# Fitting a helical minibinder to VapC32

A binder for this site on the probable ribonuclease VapC32, from Pseudomonadota, faces a mixed surface. Aromatic and aliphatic side chains lie among carboxylates, amides and exposed backbone, so covering the greasy parts risks taking water from polar groups without offering them new partners.

Target sequence: MMLVDSAIWIDHFDGRNTSLQPLLEQDGVLTHPLVITEIALGNLPQRDSTLQILQNLPHIEEASHAEALALLHSQRLDGSGIGCVDLHLLCAVKRRPGTRLWTRDRKLNKAATAMGLAGHPAAA

Starting binder, 71 residues: MRRRRRRLRRMARVLRGFLPVLRYVKRQLERQFRRLPGGGSDDAKAIEELLERFERIEREVERQLERLERQ

A model of the two together, with the target as the first chain:
């Protein structure tokens, strides 16, 4: 299973990213409420339909704020350049065995890789 | 004239991107529906309404793609 970051979703709906489609066809995609919120802050084609579809995709279980703060401390993520949303995504993925985070953000990908949580779809 | 054709191709790519996501969400809802005990519950009715809505959206996207690809 892959948790897909908001930038990848935005590229996909903008017609630019075809690497997401094989994951969708394999039933291998998870979303997160904070990812949906970040997408919703942008300019979406077919806005109401897109948001309704995303809200009905399989969701990863969210981490609590306390769990996210504990991860920040244990992994020494202070000063790493990742944000609050990024921290919650890492925490959610860490809690779910066999799940990886697919992101284009260099700092988030660096943190995910150091924790063994980074993923990328295989080229088709 | 080339700008119009480029916009139509981009619109078609955007619409084609919706279809695999729509189909994925429909498969997930169909699985949820099959796991529910007995039909006619509030949960079963809610899933049926979502499936009908997403099917209508899928057909409309397919019709729009057909129009764009013909012209």
């Amino acid at each position: 299973m892959m948790l897909v970051d908001s930038a990848i979703w935005i590229d996909h709906f903008d017609g630019r990213n075809t690497s997401l489609q094989p994951l969708l066809e394999q039933d291998g995609v998870l979303t997160h409420p904070l990812v949906i919120t970040e997408i919703a802050l942008g300019n979406l084609p077919q806005r109401d339909s897109t948001l309704q579809i995303l809200q009905n995709l399989p969701h990863i279980e969210e981490a609590s704020h306390a769990e996210a703060l504990a991860l920040l401390h244990s992994q020494r993520l202070d000063g790493s350049g990742i944000g609050c949303v990024d921290l919650h995504l890492l925490c959610a993925v860490k809690r779910r065995p066999g799940t990886r985070l697919w992101t284009r953000d260099r700092k988030l990908n660096k943190a995910a890789t150091a924790m063994g949580l980074a993923g990328h779809p295989a080229a088709a | 004239m080339r700008r119009r054709r480029r916009r139509l191709r981009r619109m078609a790519r955007v619409l084609r991107g919706f279809l695999p996501v729509l189909r994925y969400v429909k498969r997930q809802l169909e699985r949820q529906f099959r796991r529910l005990p007995g039909g006619g519950s509030d949960d079963a009715k809610a899933i049926e309404e979502l499936l009908e809505r997403f099917e209508r959206i899928e057909r409309e996207v397919e019709r729009q793609l057909e129009r764009l690809e013909r012209q």

All structures and binding changes here come from computation, not measurement. Each variant is made from the best design so far, called the baseline, and compared with it. Mutations always refer to the binder.

## Along the first helix

Variant 1. What happens when Y24→F and V25→I are made together in helix 1?

Result: Predicted affinity decreases. Phenylalanine keeps the tyrosine's packing against target L24, D27, V29, L57 and P58, but has no hydroxyl to hydrogen-bond with the V29 backbone. Binder position 25 also loses target N56, and binder V21 loses target L57. The missing hydrogen bond is a plausible cause, although the mutations are not tested separately.

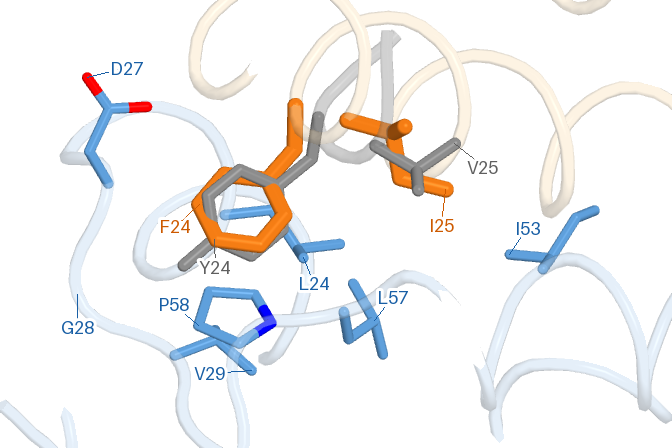
Y24→F and V25→I near target L24, V29, I53 and L57, with old side chains gray, new ones orange and target residues blue. Here and below, any dashes link polar atoms that lie close in one sampled model; the text goes by what most predictions agree on, which may be fewer bonds.

Variant 2. How does the binder respond to F18→Y with Y24→T?

Result: It is predicted to bind worse. Binder Y18 gains a hydrogen bond to target T50 but leaves Q46. The short threonine bonds to the backbone of target L24 and no longer reaches D27, V29 or P58. The new polar contacts, including one from binder R27 to the target E25 backbone, may be too little to replace a large ring.

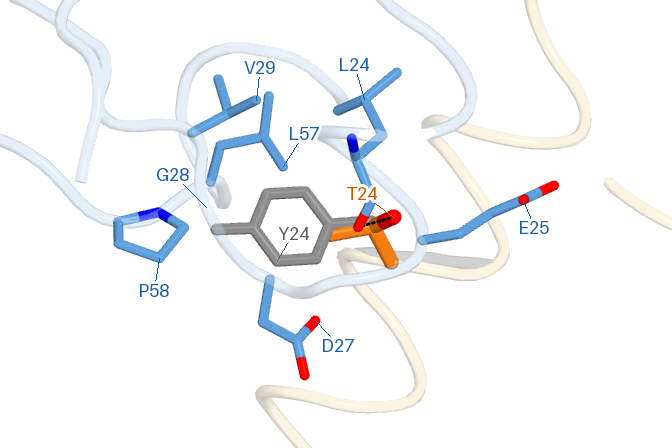
Y24→T beside target L24, E25, D27, V29, L57 and P58.

Variant 3. Does exchanging one positive side chain for another, R13→K, matter?

Result: The mutation is predicted to be neutral and is not kept. Lysine rests against target G15, which arginine only grazes, while the salt bridge from binder R10 to target D14 disappears. These changes may offset each other, or both may be minor.

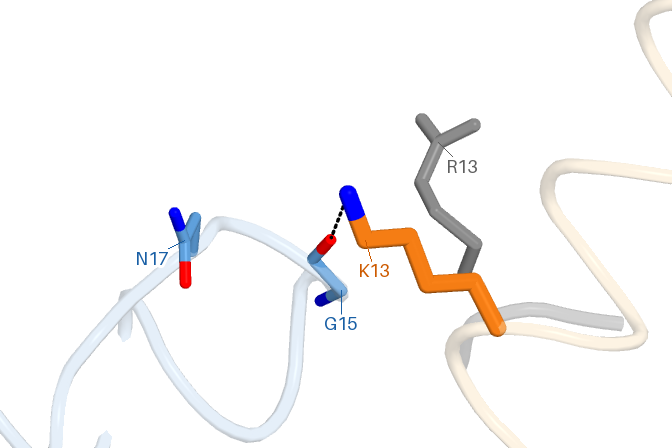
R13→K near target G15 and N17.

Variant 4. What follows from G17→L together with R27→A?

Result: Computed binding goes down sharply. In the baseline, the backbone of binder G17 hydrogen-bonds to target H12, while binder R27 bonds to the target L24 backbone and pairs with D27. The variant cannot be placed reliably on the target, so there are no new contacts to read. Crowding by leucine, loss of the arginine's polar links, or both could be responsible.

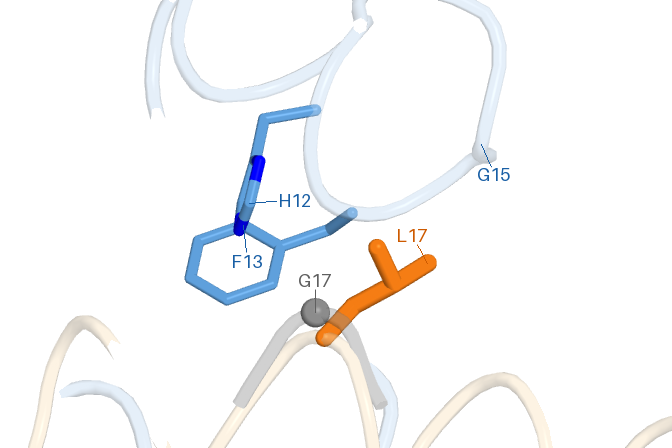
G17→L with target H12, F13 and G15.

Variant 5. What is the effect of removing a charge with R10→L?

Result: Predicted affinity is about unchanged, and the starting design remains the baseline. Leucine gives up the salt bridge to target D14 and finds no lasting partner, and binder V21 loses target L57. The bridge seems to contribute little here, as is common for ion pairs that compete with water.

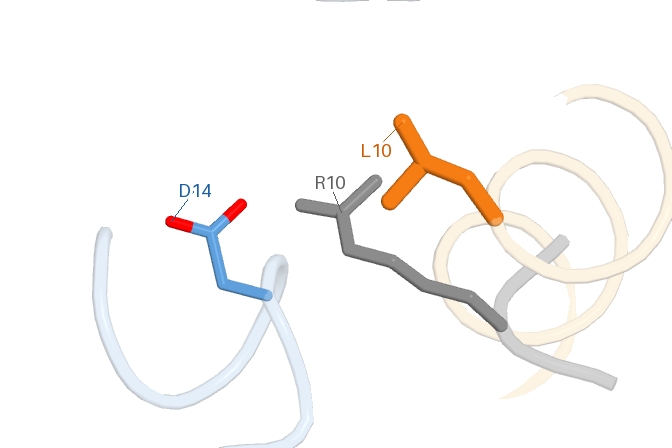
R10→L beside target D14.

## Where the second helix joins the interface

Variant 6. How does the design fare with Y24→N in helix 1 and F54→A in helix 2?

Result: The modelled interaction gets weaker. Asparagine hydrogen-bonds to target D27 and the L24 backbone and still touches L57, but loses V29 and P58. Alanine gives up the phenylalanine's packing against target Q52, I53 and N56. Two aromatic rings go at once, so the cost cannot be assigned to either.

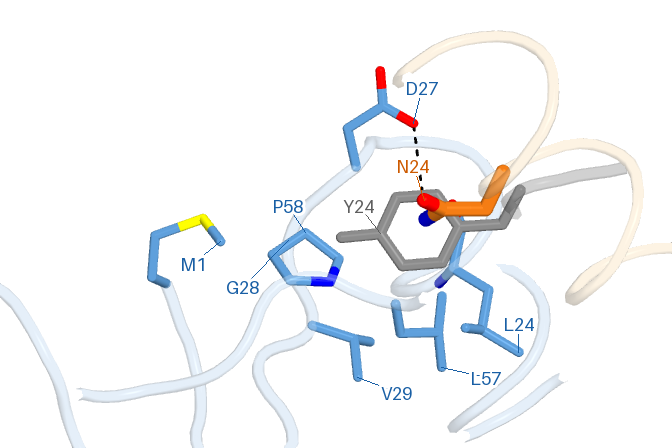
Y24→N among target L24, D27, V29, L57 and P58.

Variant 7. What does F54→I do on its own?

Result: Computed binding holds about level, so the baseline stays. Isoleucine only brushes target I53, where the ring covers Q52, I53 and N56. Elsewhere, binder Y24 gains a hydrogen bond to the target D27 backbone and binder R10 loses its salt bridge. An aromatic ring at position 54 appears dispensable in this design, at least when a sizeable hydrophobic side chain replaces it.

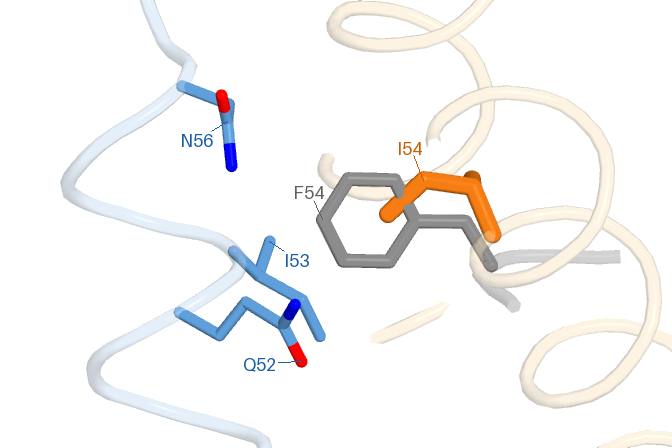
F54→I facing target Q52, I53 and N56.

Variant 8. What comes of pairing I57→L with Q64→E, both in helix 2?

Result: Predicted affinity increases, and both mutations enter the baseline. Binder L57 lightly touches target I53 as well as S49, while E64 loses the glutamine's faint contact with target Q46. Binder V21 loses target L57, and binder F54 loses target N56. These contacts do not explain the gain. Leucine's greater helix propensity or the extra negative charge on an arginine-rich binder might contribute.

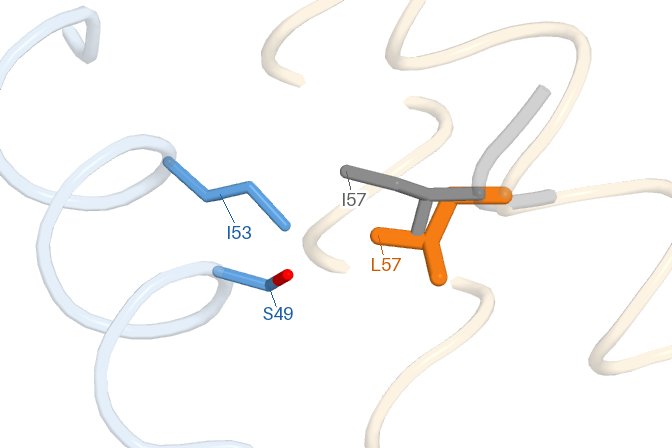
I57→L near target S49 and I53.

## Around target F13 and D14

Variant 9. How does R10→L behave on this new baseline?

Result: This time it is predicted to be deleterious. Arginine now makes only a glancing contact with target D14, leucine makes no steady one, and binder V14 also loses its packing against D14. That indirect loss may matter, though the contacts give no firm explanation. The same mutation can have different outcomes in different backgrounds.

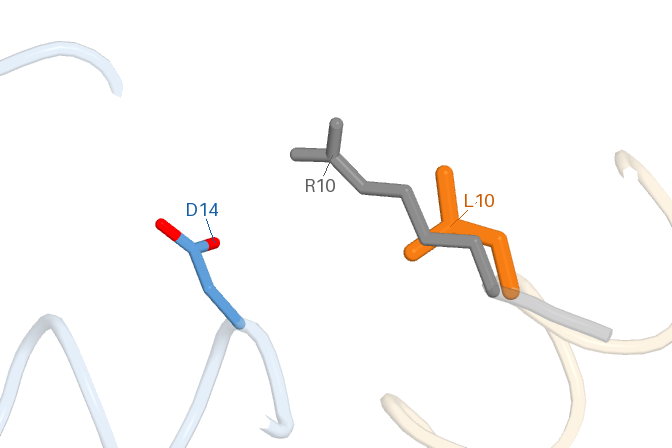
R10→L and target D14.

Variant 10. What happens when V14→R adds a charge to helix 1?

Result: The modelled interaction is about as strong as before, and valine stays. Arginine forms a salt bridge with target D14, keeps P45 and reaches F13. Binder V21 regains target L57, but binder F18 loses target F13. The new ion pair may simply be offset by lost aromatic packing.

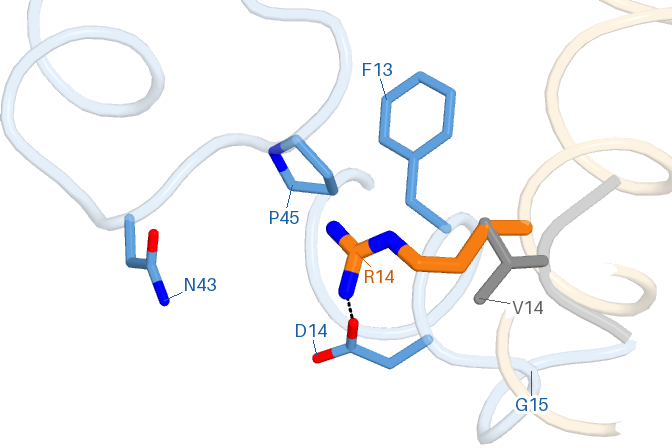
V14→R near target F13, D14 and P45.

Variant 11. How does the single mutation F18→W affect the design?

Result: Computed binding goes up, and W18 is carried forward. Tryptophan retains the contacts with target F13, S49, T50 and I53 and extends to Q46, although binder V14 loses target P45. Here the gain belongs to one mutation. The broader indole probably covers this partly hydrophobic, partly polar patch more fully.

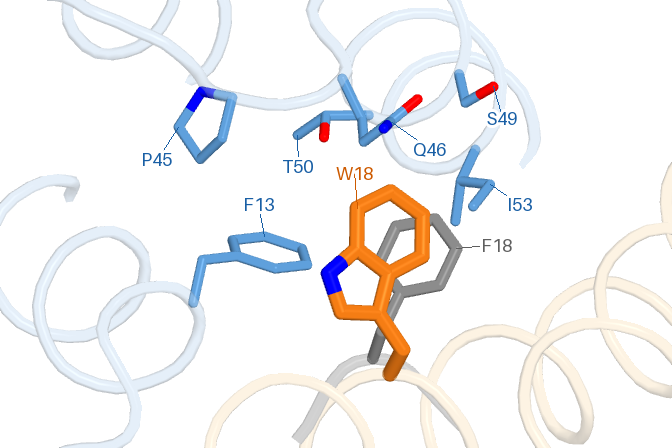
F18→W against target F13, Q46, S49, T50 and I53.

## Across the hydrophobic face and its polar rim

Variant 12. What do two histidines, V14→H and Y24→H, bring?

Result: The variant is predicted to bind much worse. Position 14 trades target D14 for F13 and P45. Binder H24 keeps much of the tyrosine's packing but loses target V29, including the backbone hydrogen bond. Binder V21 and V25 also lose target F13 and I53, respectively. Every replacement of Y24 so far breaks that bond, which suggests it matters, though each comes with a second mutation.

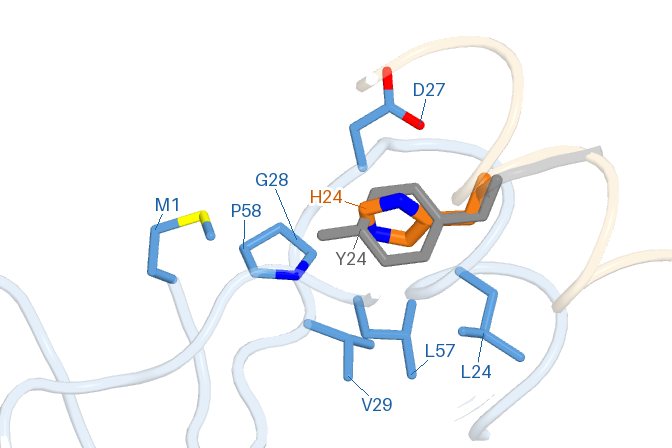
Y24→H among target L24, D27, V29, L57 and P58.

Variant 13. What is the outcome of R31→G with F54→S?

Result: Predicted affinity decreases steeply. Glycine removes a salt bridge to target D27, serine loses the packing against target Q52 and I53, and binder L50 and R53 stop packing against Q52 as well. Both helices therefore lose contacts, and glycine may also loosen helix 1. The share due to each mutation is unknown.

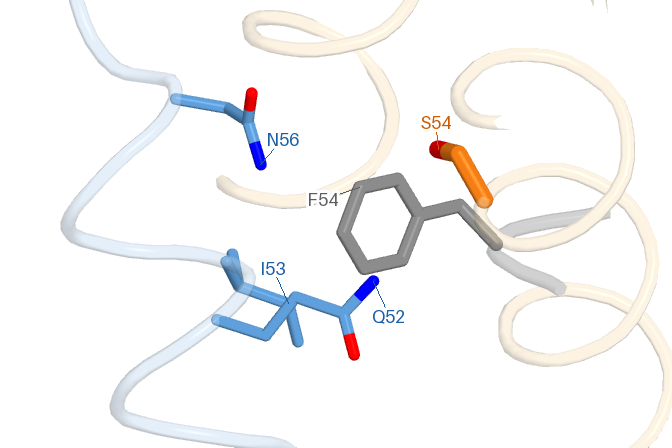
F54→S facing target Q52, I53 and N56.

Variant 14. How do the neighbouring mutations R53→K and F54→H compare with the baseline?

Result: Together they are predicted to be deleterious. Lysine preserves the arginine's hydrogen bond and packing with target Q52, whereas histidine only skims I53 and N56. Binder L50 loses target Q52, and binder V21 loses target W9. Since isoleucine at 54 also makes little contact yet is tolerated on an earlier baseline, histidine's polarity is a possible cause, though the lysine cannot be excluded.

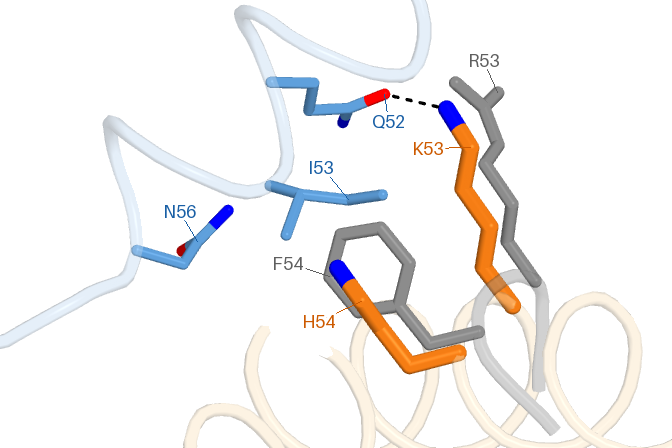
R53→K and F54→H near target Q52, I53 and N56.

Variant 15. What happens with G17→N and Q28→T in helix 1?

Result: The modelled interaction gets stronger, and this variant becomes the baseline. Binder N17 keeps its backbone hydrogen bond to target H12, packs against that residue, and adds hydrogen bonds to the backbones of target H12 and N17. Binder T28 keeps target P58 and adds target L57. Either mutation may supply the gain. Position 17 evidently has room for a side chain, so variant 4 does not imply a need for glycine.

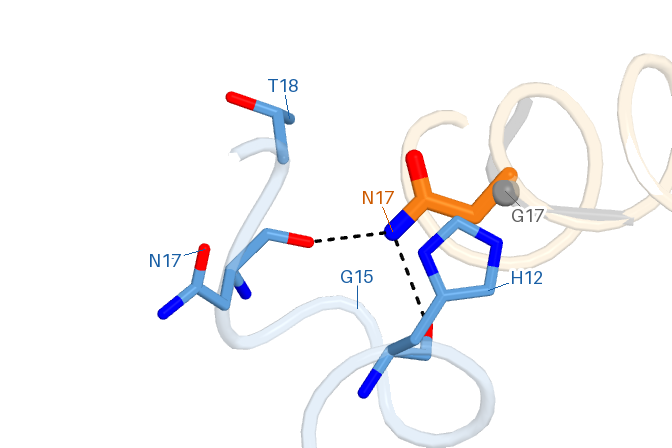
G17→N beside target H12, G15, N17 and T18.

Variant 16. What follows when L22→Q and L29→A replace two leucines in helix 1?

Result: Computed binding goes down by a large margin. Glutamine scarcely reaches target I53, which leucine packs against, and alanine loses target N56. Other contacts shift too: binder V14 moves from target D14 to F13 and P45, and binder R13 loses a hydrogen bond to the target G15 backbone. The leucines may both cover the target helix and help hold the binder in position.

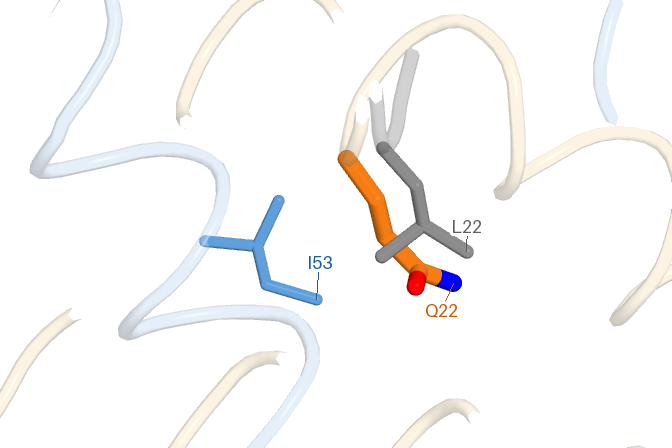
L22→Q next to target I53.

Variant 17. Does R56→Q in helix 2 alter the interaction?

Result: It is predicted to be neutral and is not adopted. Neither side chain makes a persistent contact with the target, which probably explains the indifference.

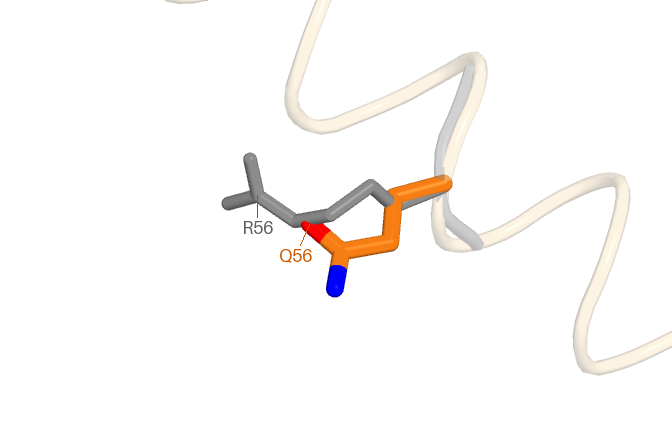
R56→Q, with no target residue close enough to be drawn.

## What the target wants from a binder

The best design is variant 15, which carries G17→N, F18→W, Q28→T, I57→L and Q64→E. It is predicted to bind far better than the start, and its interface is modelled with confidence.

Final sequence: MRRRRRRLRRMARVLRNWLPVLRYVKRTLERQFRRLPGGGSDDAKAIEELLERFERLEREVERELERLERQ

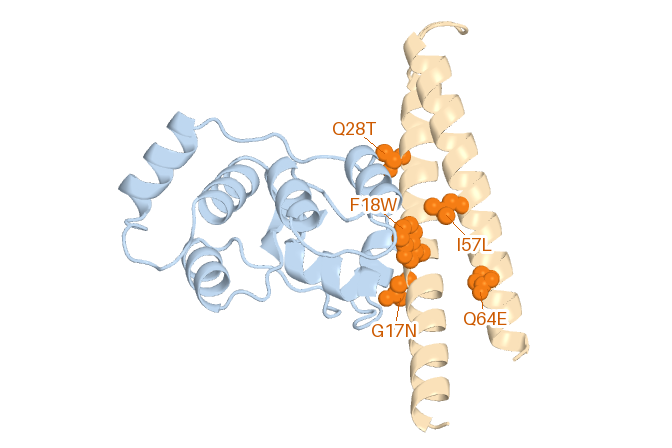
The final complex, with the target pale blue, the binder pale orange and side chains that differ from the start as orange spheres.

The predictions favor an interface carried mainly by helix 1, with two aromatic anchors. Tryptophan at 18 spans target F13 and the surface from Q46 to I53, and is the only gain traced to a single mutation. Tyrosine at 24 lies against target L24, L57 and P58 while hydrogen-bonding to the D27 and V29 backbones. Around these anchors, binder V21, L22, V25 and L29 provide aliphatic cover for target W9, F13, I53, N56 and L57.

At the rim, the favored design has asparagine at 17 to meet the target backbone, threonine at 28 against target L57 and P58, and arginines at 27 and 31 to pair with target D27. On helix 2, the predictions favor a sizeable hydrophobic residue at 54, along with the combination of L57 and E64. Binder positions 13, 14 and 56 each tolerate the single mutation tried, while R10 is safer retained.

The changes to avoid, judging mostly from paired mutations, are replacing binder Y24, making 54 small or polar, stripping the leucines at 22 and 29, and removing the arginines that face target D27. New hydrogen bonds or salt bridges bring no predicted gain in the variants that give up aromatic packing to make them.